Target, a bacterial thioesterase: MNLFIRLIAILIGSFFRPPLKPLDASVLTLRVWPTDLDINAHMNNGRFLTVMDLGRLDLIARTPLGRTVVRFRWQPIVASALIRYFRPLNPFQKYRLKSRVVGWDEKWFFVEQRFERGGELIAIGLVKGLFRGRNGNVPIADVLKAVGVTHPSPDLPPAVQRWREAEGSLEKTRRGESS

Starting design, a 77-residue minibinder: QNLFDEEDLEFLMKAVMYVFELYFEENDDDGEYDPEDKESQLRLLKRFLRKFKKLLEKKGNNFTEDDFEEFLEKFFQ

The two are predicted to dock like this:
């Protein structure tokens, strides 16, 4: 199934699914289609990353943030993603994609995305992102206000915190700075 | 649950068009985009929306998420 039409289907479907609180998990039931397969007839490793877009769209669409994003034309930006594969997905298998915001810092949101089937963990992804508006990056405070969050970020899970530190080292390398 | 709220339907249509713009603008900027693919996707979107609207008209107030999931399965078989 074509990714663009899958995005539209998720967006329409979000109107039938209950609203989400800001830290609630989005749970989507998805299927492996022939267009998702690699040469070994398993779901392509890169396709996991593109399917993760569906989960984040559902998160945005089912909170008040969705209306703000459309009204002000905020662009969701993925700055980095990490994925750990445990098991393959085979043709036509159904699986669940569970997506949730696990926290934020002064600039970035962190989203955990889990692929699950039959009680087994298929893969775990982490995404670091922000929104860009007409005047540049949208401040975290504006995003939190739009979604109705008044509490501070939860403590980031240890794995996310270590990943965040590694990302900081990569940013220094890009700027030519010593670690 | 009900897509017949005029405000929700208006928002849905705006959101669909915004997702289309984001998807094709982002791919255009990379220089990897095939213009024929964009037109092909727009034709597919039009067909999808036409069939979806027909289903909404037929089911009216009885339209459910299960009906939408069945529609998706049939459309993509």
């Amino acid at each position: 199934m074509n990714l663009f039409i899958r995005l539209i289907a998720i967006l329409i479907g979000s109107f039938f699914r209950p609203p989400l609180k800001p830290l609630d998990a989005s749970v989507l039931t998805l299927r492996v289609w022939p267009t998702d397969l690699d040469i070994n007839a398993h779901m392509n490793n890169g396709r996991f990353l593109t399917v993760m877009d569906l989960g984040r769209l559902d998160l945005i669409a089912r909170t008040p943030l969705g209306r703000t994003v459309v009204r002000f034309r905020w662009q969701p930006i993925v700055a980095s993603a990490l994925i750990r594969y445990f098991r393959p997905l085979n043709p036509f298998q159904k699986y669940r994609l569970k997506s949730r915001v696990v926290g934020w810092d002064e600039k970035w949101f962190f989203v955990e995305q889990r692929f699950e089937r039959g009680g087994e963990l298929i893969a775990i992804g982490l995404v670091k992102g922000l929104f860009r508006g007409r005047n540049g990056n949208v401040p975290i405070a504006d995003v939190l206000k739009a979604v109705g969050v008044t509490h501070p970020s939860p403590d980031l899970p240890p794995a996310v915190q270590r990943w965040r530190e590694a990302e900081g080292s990569l940013e220094k390398t890009r700027r030519g700075e010593s670690s | 649950q009900n897509l017949f709220d005029e405000e929700d339907l208006e928002f849905l249509m705006k959101a669909v068009m915004y997702v289309f713009e984001l998807y094709f603008e982002e791919n255009d900027d990379d220089g990897e985009y095939d213009p024929e693919d964009k037109e092909s996707q727009l034709r597919l979107l039009k067909r999808f929306l036409r069939k979806f609207k027909k289903l909404l008209e037929k089911k009216g107030n009885n339209f459910t998420e299960d009906d939408f999931e069945e529609f998706l399965e049939k459309f993509f078989q």

The site centres on the target's largely hydrophobic N-terminal helix, L3 to F16, and extends to a second patch from G66 to P76. The binder approaches it with three helices. All structures and outcomes here come from computational prediction, and none is a laboratory measurement. Each candidate is compared with the parent, the best design so far. Substitutions always refer to the binder.

## Candidate 1

What does E65V do in the binder's third helix?

Prediction: It is expected to hurt. Glutamate touches target F16 and forms a salt bridge with target R17. Valine keeps only the F16 contact, and the pose shifts. The charge pair may help position the binder.

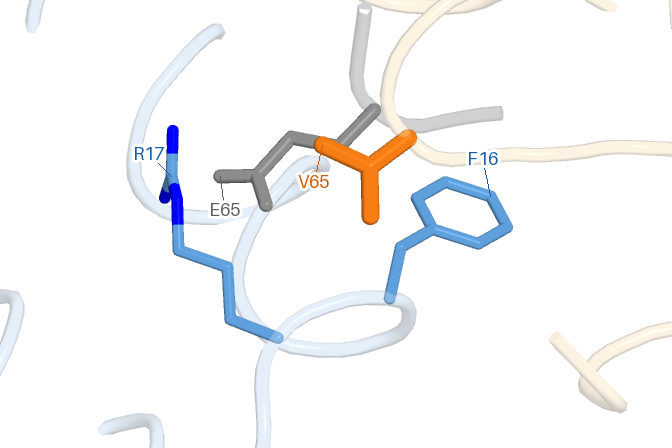
E65V beside target F16 and R17, with the old side chain gray, the new one orange and target residues blue. Only one of the repeated predictions is pictured each time, with dashes for its possible hydrogen bonds; only those that persist from model to model count as bonds in the text.

## Candidate 2

How does L3M fare in the binder's opening loop?

Prediction: The change is predicted to be neutral. Leucine rests on target F16, whereas methionine finds no lasting partner, suggesting that this contact is dispensable.

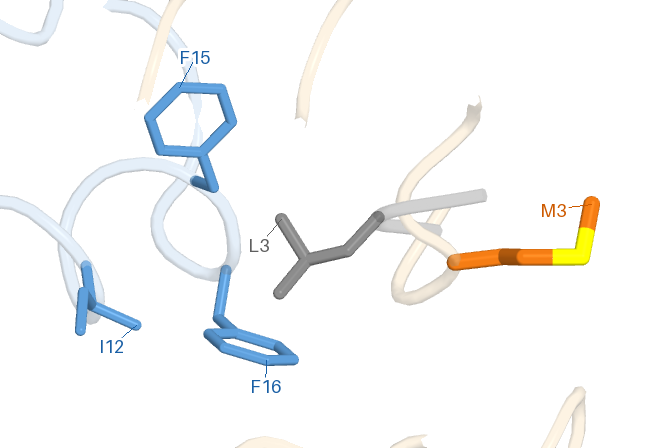
L3M with target I12, F15 and F16.

## Candidate 3

What follows from Y18F in the first helix?

Prediction: Little difference is expected. Tyrosine lies against target V69, V70 and R73 and hydrogen-bonds to the backbone of R73 and W74. Phenylalanine gives up those bonds but keeps the packing and touches W74, so the ring probably matters more than its hydroxyl.

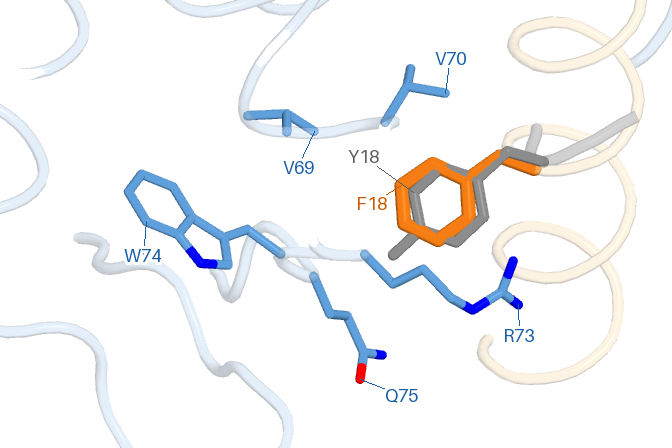
Y18F with target V69, V70, R73, W74 and Q75.

## Candidate 4

What happens when D8A, F52Y and T64Q are combined?

Prediction: The set is predicted to be deleterious. In the first helix, A8 loses aspartate's salt bridge to target R67 and only grazes target F15. Y52 still meets target I12, while Q64 loses threonine's faint touch on target F16. The missing salt bridge is a plausible cause, but no substitution is tested alone.

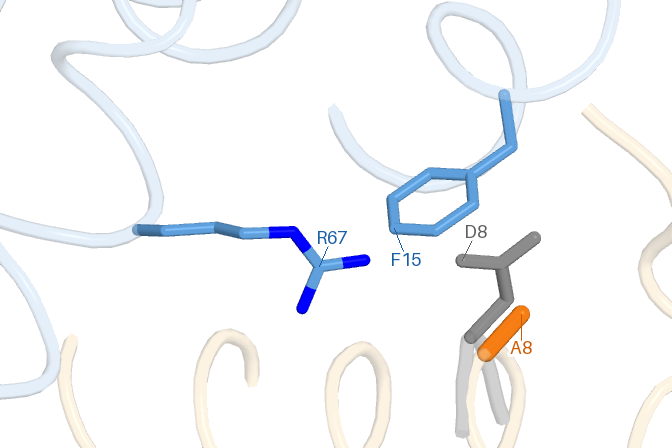
D8A with target F15 and R67.

## Candidate 5

How does the third helix respond to F68W?

Prediction: This substitution is expected to help, and the candidate becomes the parent. Both rings cover target A9, I12, G13 and F16. Small alanine and glycine leave a shallow space on a helix, which tryptophan may fill more fully. Elsewhere, binder Y23 reaches target L3, binder F52 reaches target F16, and binder E73 pairs with target R31.

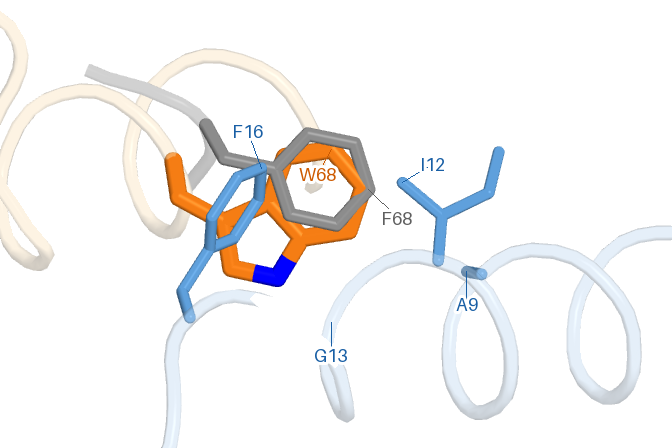
F68W with target A9, I12, G13 and F16.

## Candidate 6

What comes of F48L in the second helix?

Prediction: It is predicted to be beneficial and joins F68W in the parent. Phenylalanine contacts target I5, A9 and I12, yet leucine only brushes I12, so direct packing does not explain the gain. Binder W68 now hydrogen-bonds to the backbone of target A9, while leaving F16. The smaller leucine may give it room to settle.

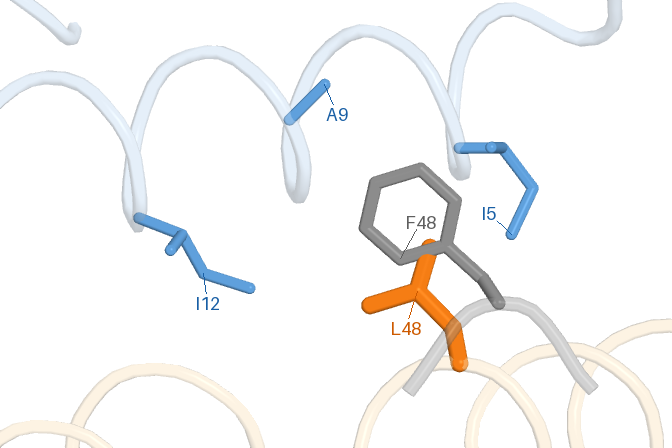
F48L with target I5, A9 and I12.

## Candidate 7

What is the effect of N2I, near the binder's N-terminus?

Prediction: It is expected to hurt badly. Neither side chain holds a steady contact with the target. Binder Q41 stops packing against target N2, but the contacts leave so large a drop unexplained.

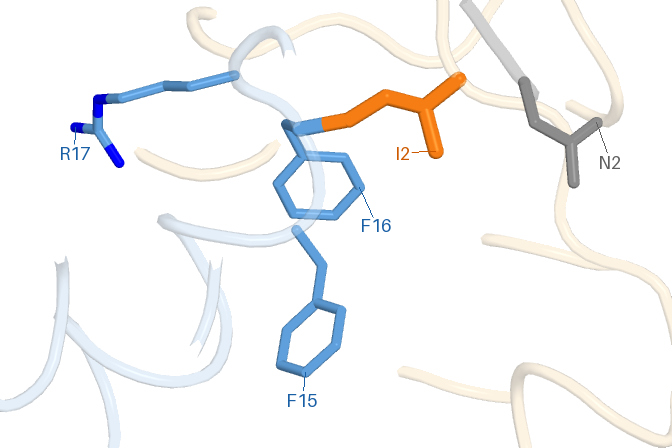
N2I with target F15, F16 and R17, the old binder laid onto the new pose.

## Candidate 8

How does F24M play out in the first helix?

Prediction: The model suggests a deleterious effect. Phenylalanine packs against target F4 and methionine does not, while binder Y23 also loses target L3. A flexible chain may be a poor replacement for this ring-to-ring contact.

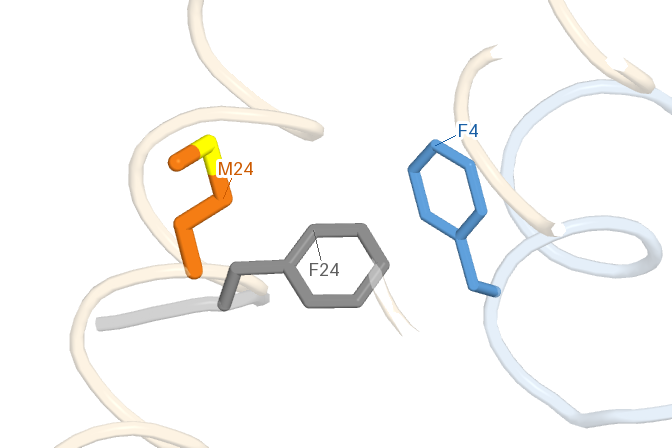
F24M with target F4.

## Candidate 9

What does F76N do near the binder's C-terminus?

Prediction: It is predicted to be strongly deleterious. Phenylalanine covers target M1 and I5, but with asparagine the model cannot place the binder reliably. A small polar amide probably cannot stand in for the ring on this nonpolar patch.

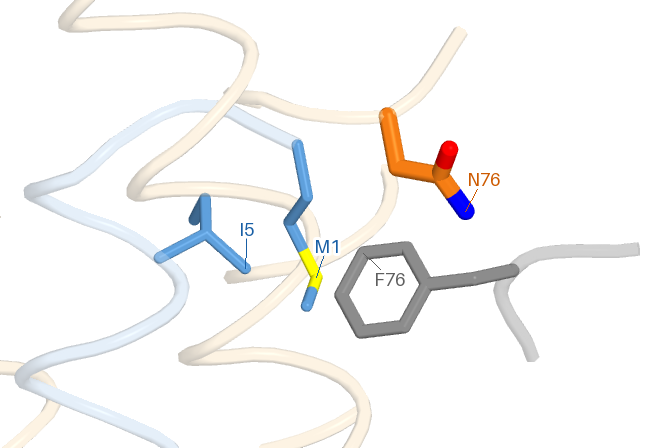
F76N with target M1 and I5, the variant laid onto the parent's pose.

## Candidate 10

How do A15W, Y23F and Q41N fare together?

Prediction: They are expected to be neutral overall, so the parent stays. Position 15 trades target L11 for F15, L57, I60, A61 and V70. F23 keeps target F4 and L7, exchanging L3 for I8 and L57. N41 keeps target N2 and swaps F4 for I5. Other contacts disappear, including binder Y18's bond to the target R73 backbone. Gains and losses may cancel.

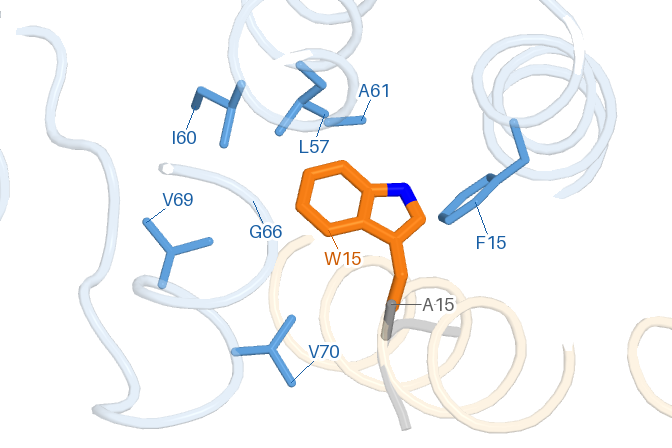
A15W with target F15, L57, I60, A61, G66, V69 and V70.

## Candidate 11

What results from Y18S, F63M and E65L?

Prediction: The combination is expected to hurt severely. No reliable pose emerges. The substitutions remove the ring against target V69, V70 and R73, the ring against target F16, and the acid beside target R17. Any of these losses could contribute.

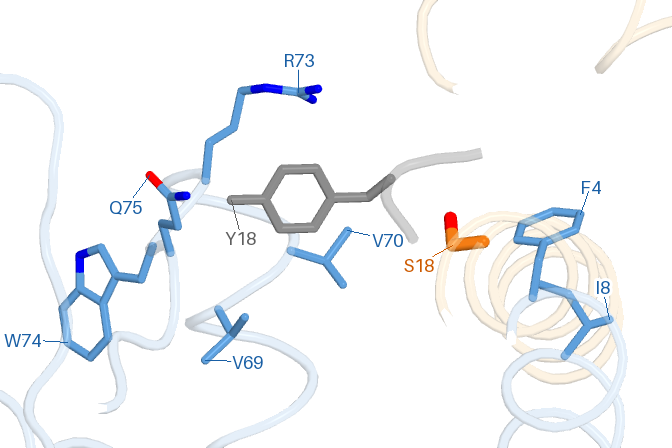
Y18S with target F4, I8, V69, V70, R73, W74 and Q75, the variant laid onto the parent's pose.

## Candidate 12

What about F24Y?

Prediction: This change is predicted to be deleterious. Like methionine, tyrosine loses the contact with target F4. Being aromatic is apparently not enough, and the position seems to prefer phenylalanine's shape and lack of polarity.

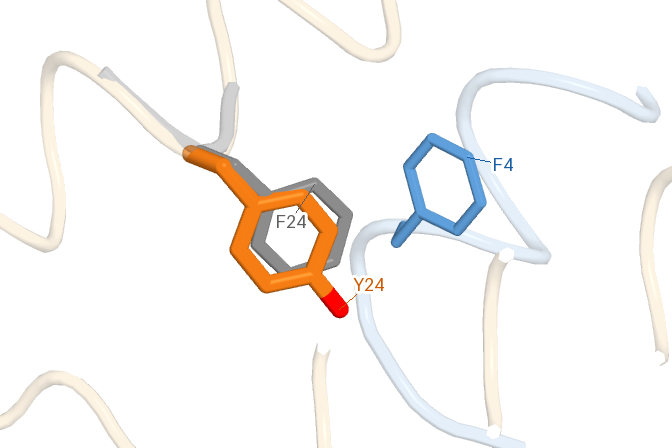
F24Y with target F4.

## Candidate 13

What do L12M, E25N and Q41N do as a group?

Prediction: They are expected to help, and all three enter the parent. In the first helix, M12 keeps leucine's contacts with target I12 and F15 and adds F16, perhaps through its longer reach. N41 keeps target F4 and hydrogen-bonds to target N2, which glutamine only packs against in the preceding parent. Position 25 stays off the interface. Binder V16 and V19 also gain target I12 and L11, respectively. No single substitution can take the credit.

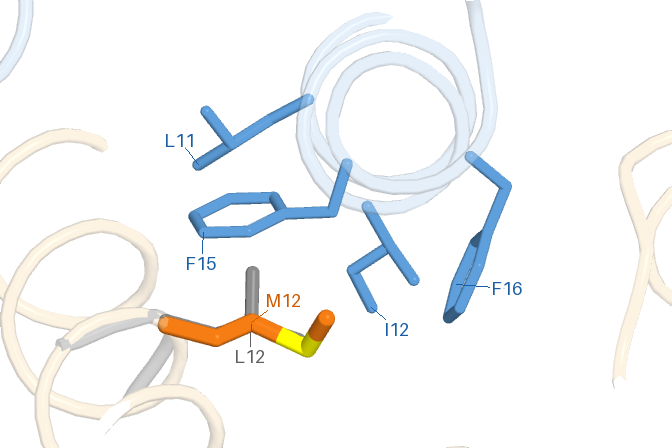
L12M with target L11, I12, F15 and F16.

## Candidate 14

How does F63T affect the loop before the third helix?

Prediction: It is expected to hurt. Threonine still touches target F16, but binder M12 loses that residue as binder W68 regains it. The smaller, more polar side chain probably covers the target's ring less well.

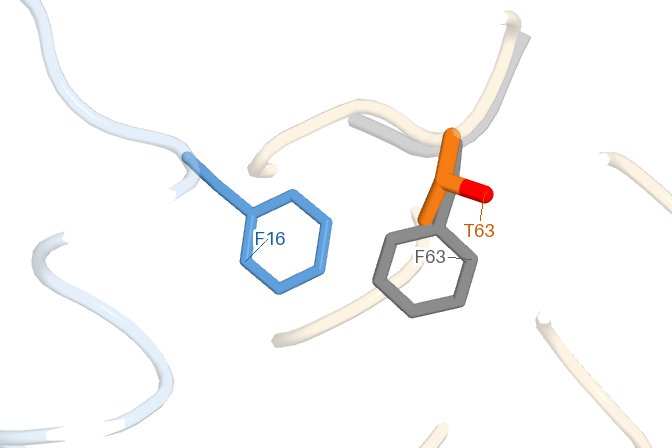
F63T with target F16.

## Candidate 15

What follows from F4M in the binder's opening loop?

Prediction: A neutral result is predicted, and the parent is kept. Both side chains lie against target F15 and F16, so a flexible hydrophobic chain seems to serve as well as a ring here.

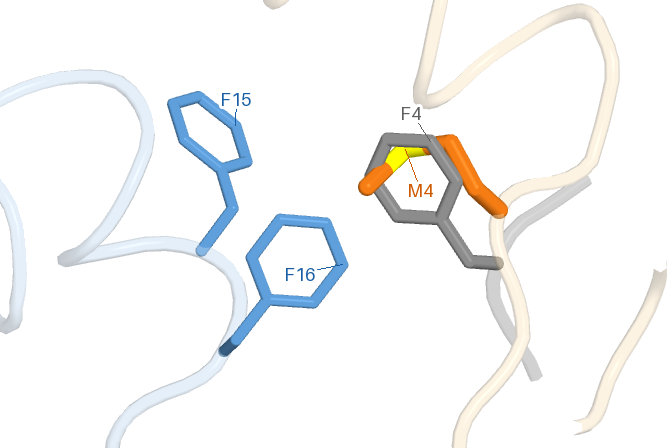
F4M with target F15 and F16.

## Candidate 16

How does the second helix respond to F52W?

Prediction: The substitution is predicted to be deleterious. Tryptophan keeps phenylalanine's contacts with target I12 and F16, but binder M12 loses F16. The bulkier ring may crowd its neighbours.

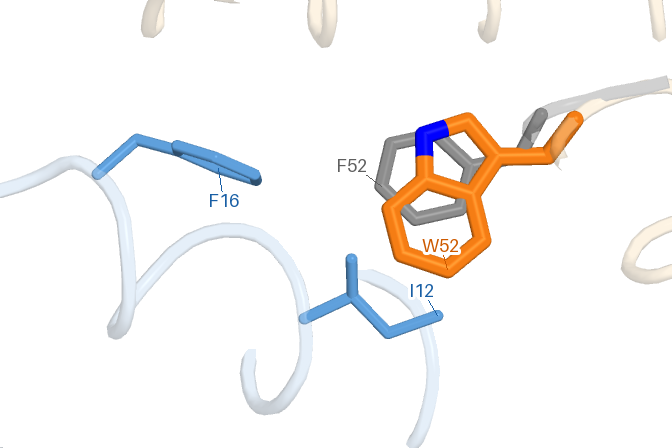
F52W with target I12 and F16.

## Candidate 17

What does Y18F do in the current parent?

Prediction: Again, no real change is expected, and tyrosine stays. The backbone hydrogen bonds vanish while packing on target V69, V70 and R73 remains, supporting the idea that the hydroxyl is optional.

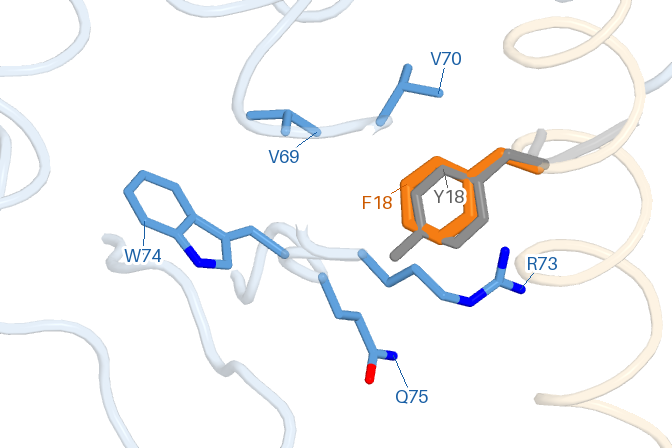
Y18F with target V69, V70, R73, W74 and Q75.

## What the target wants

The best design is candidate 13, carrying L12M, E25N, Q41N, F48L and F68W. It is predicted to be far better than the start, with a confidently modelled interface.

Final design: QNLFDEEDLEFMMKAVMYVFELYFNENDDDGEYDPEDKESNLRLLKRLLRKFKKLLEKKGNNFTEDDWEEFLEKFFQ

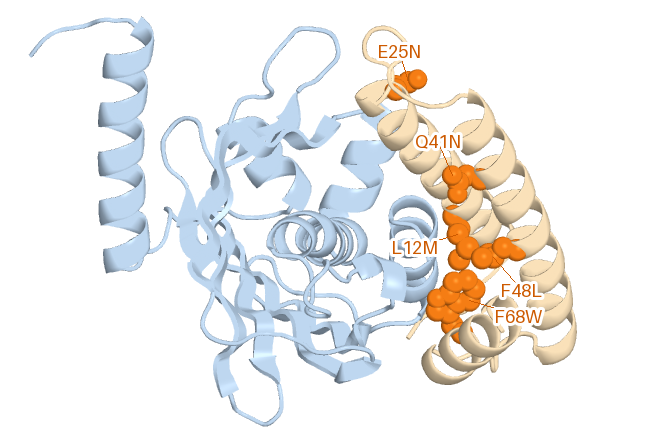
The final complex, target pale blue and binder pale orange, with side chains that differ from the start as orange spheres.

The predictions favor a well-fitted hydrophobic wrap around the target's N-terminal helix. They prefer binder W68 over target A9 and G13, followed by the smaller leucine at binder 48. Binder F24 suits target F4, and binder F76 suits target M1 and I5. Around target I12, F15 and F16, they favor binder F52 and F63, while binder 4 accepts phenylalanine or methionine. Binder M12 and N41 are supported only as part of a group.

At the second patch, binder 18 can be tyrosine or phenylalanine. At the edges, the predictions favor binder E65 opposite target R17 and, less certainly, binder D8 opposite target R67.

They disfavor small polar replacements at binder 63 and 76, methionine or tyrosine at 24, tryptophan at 52, valine at 65 and, for unclear reasons, isoleucine at 2. Throughout, fit appears to matter more than simply touching more of the target.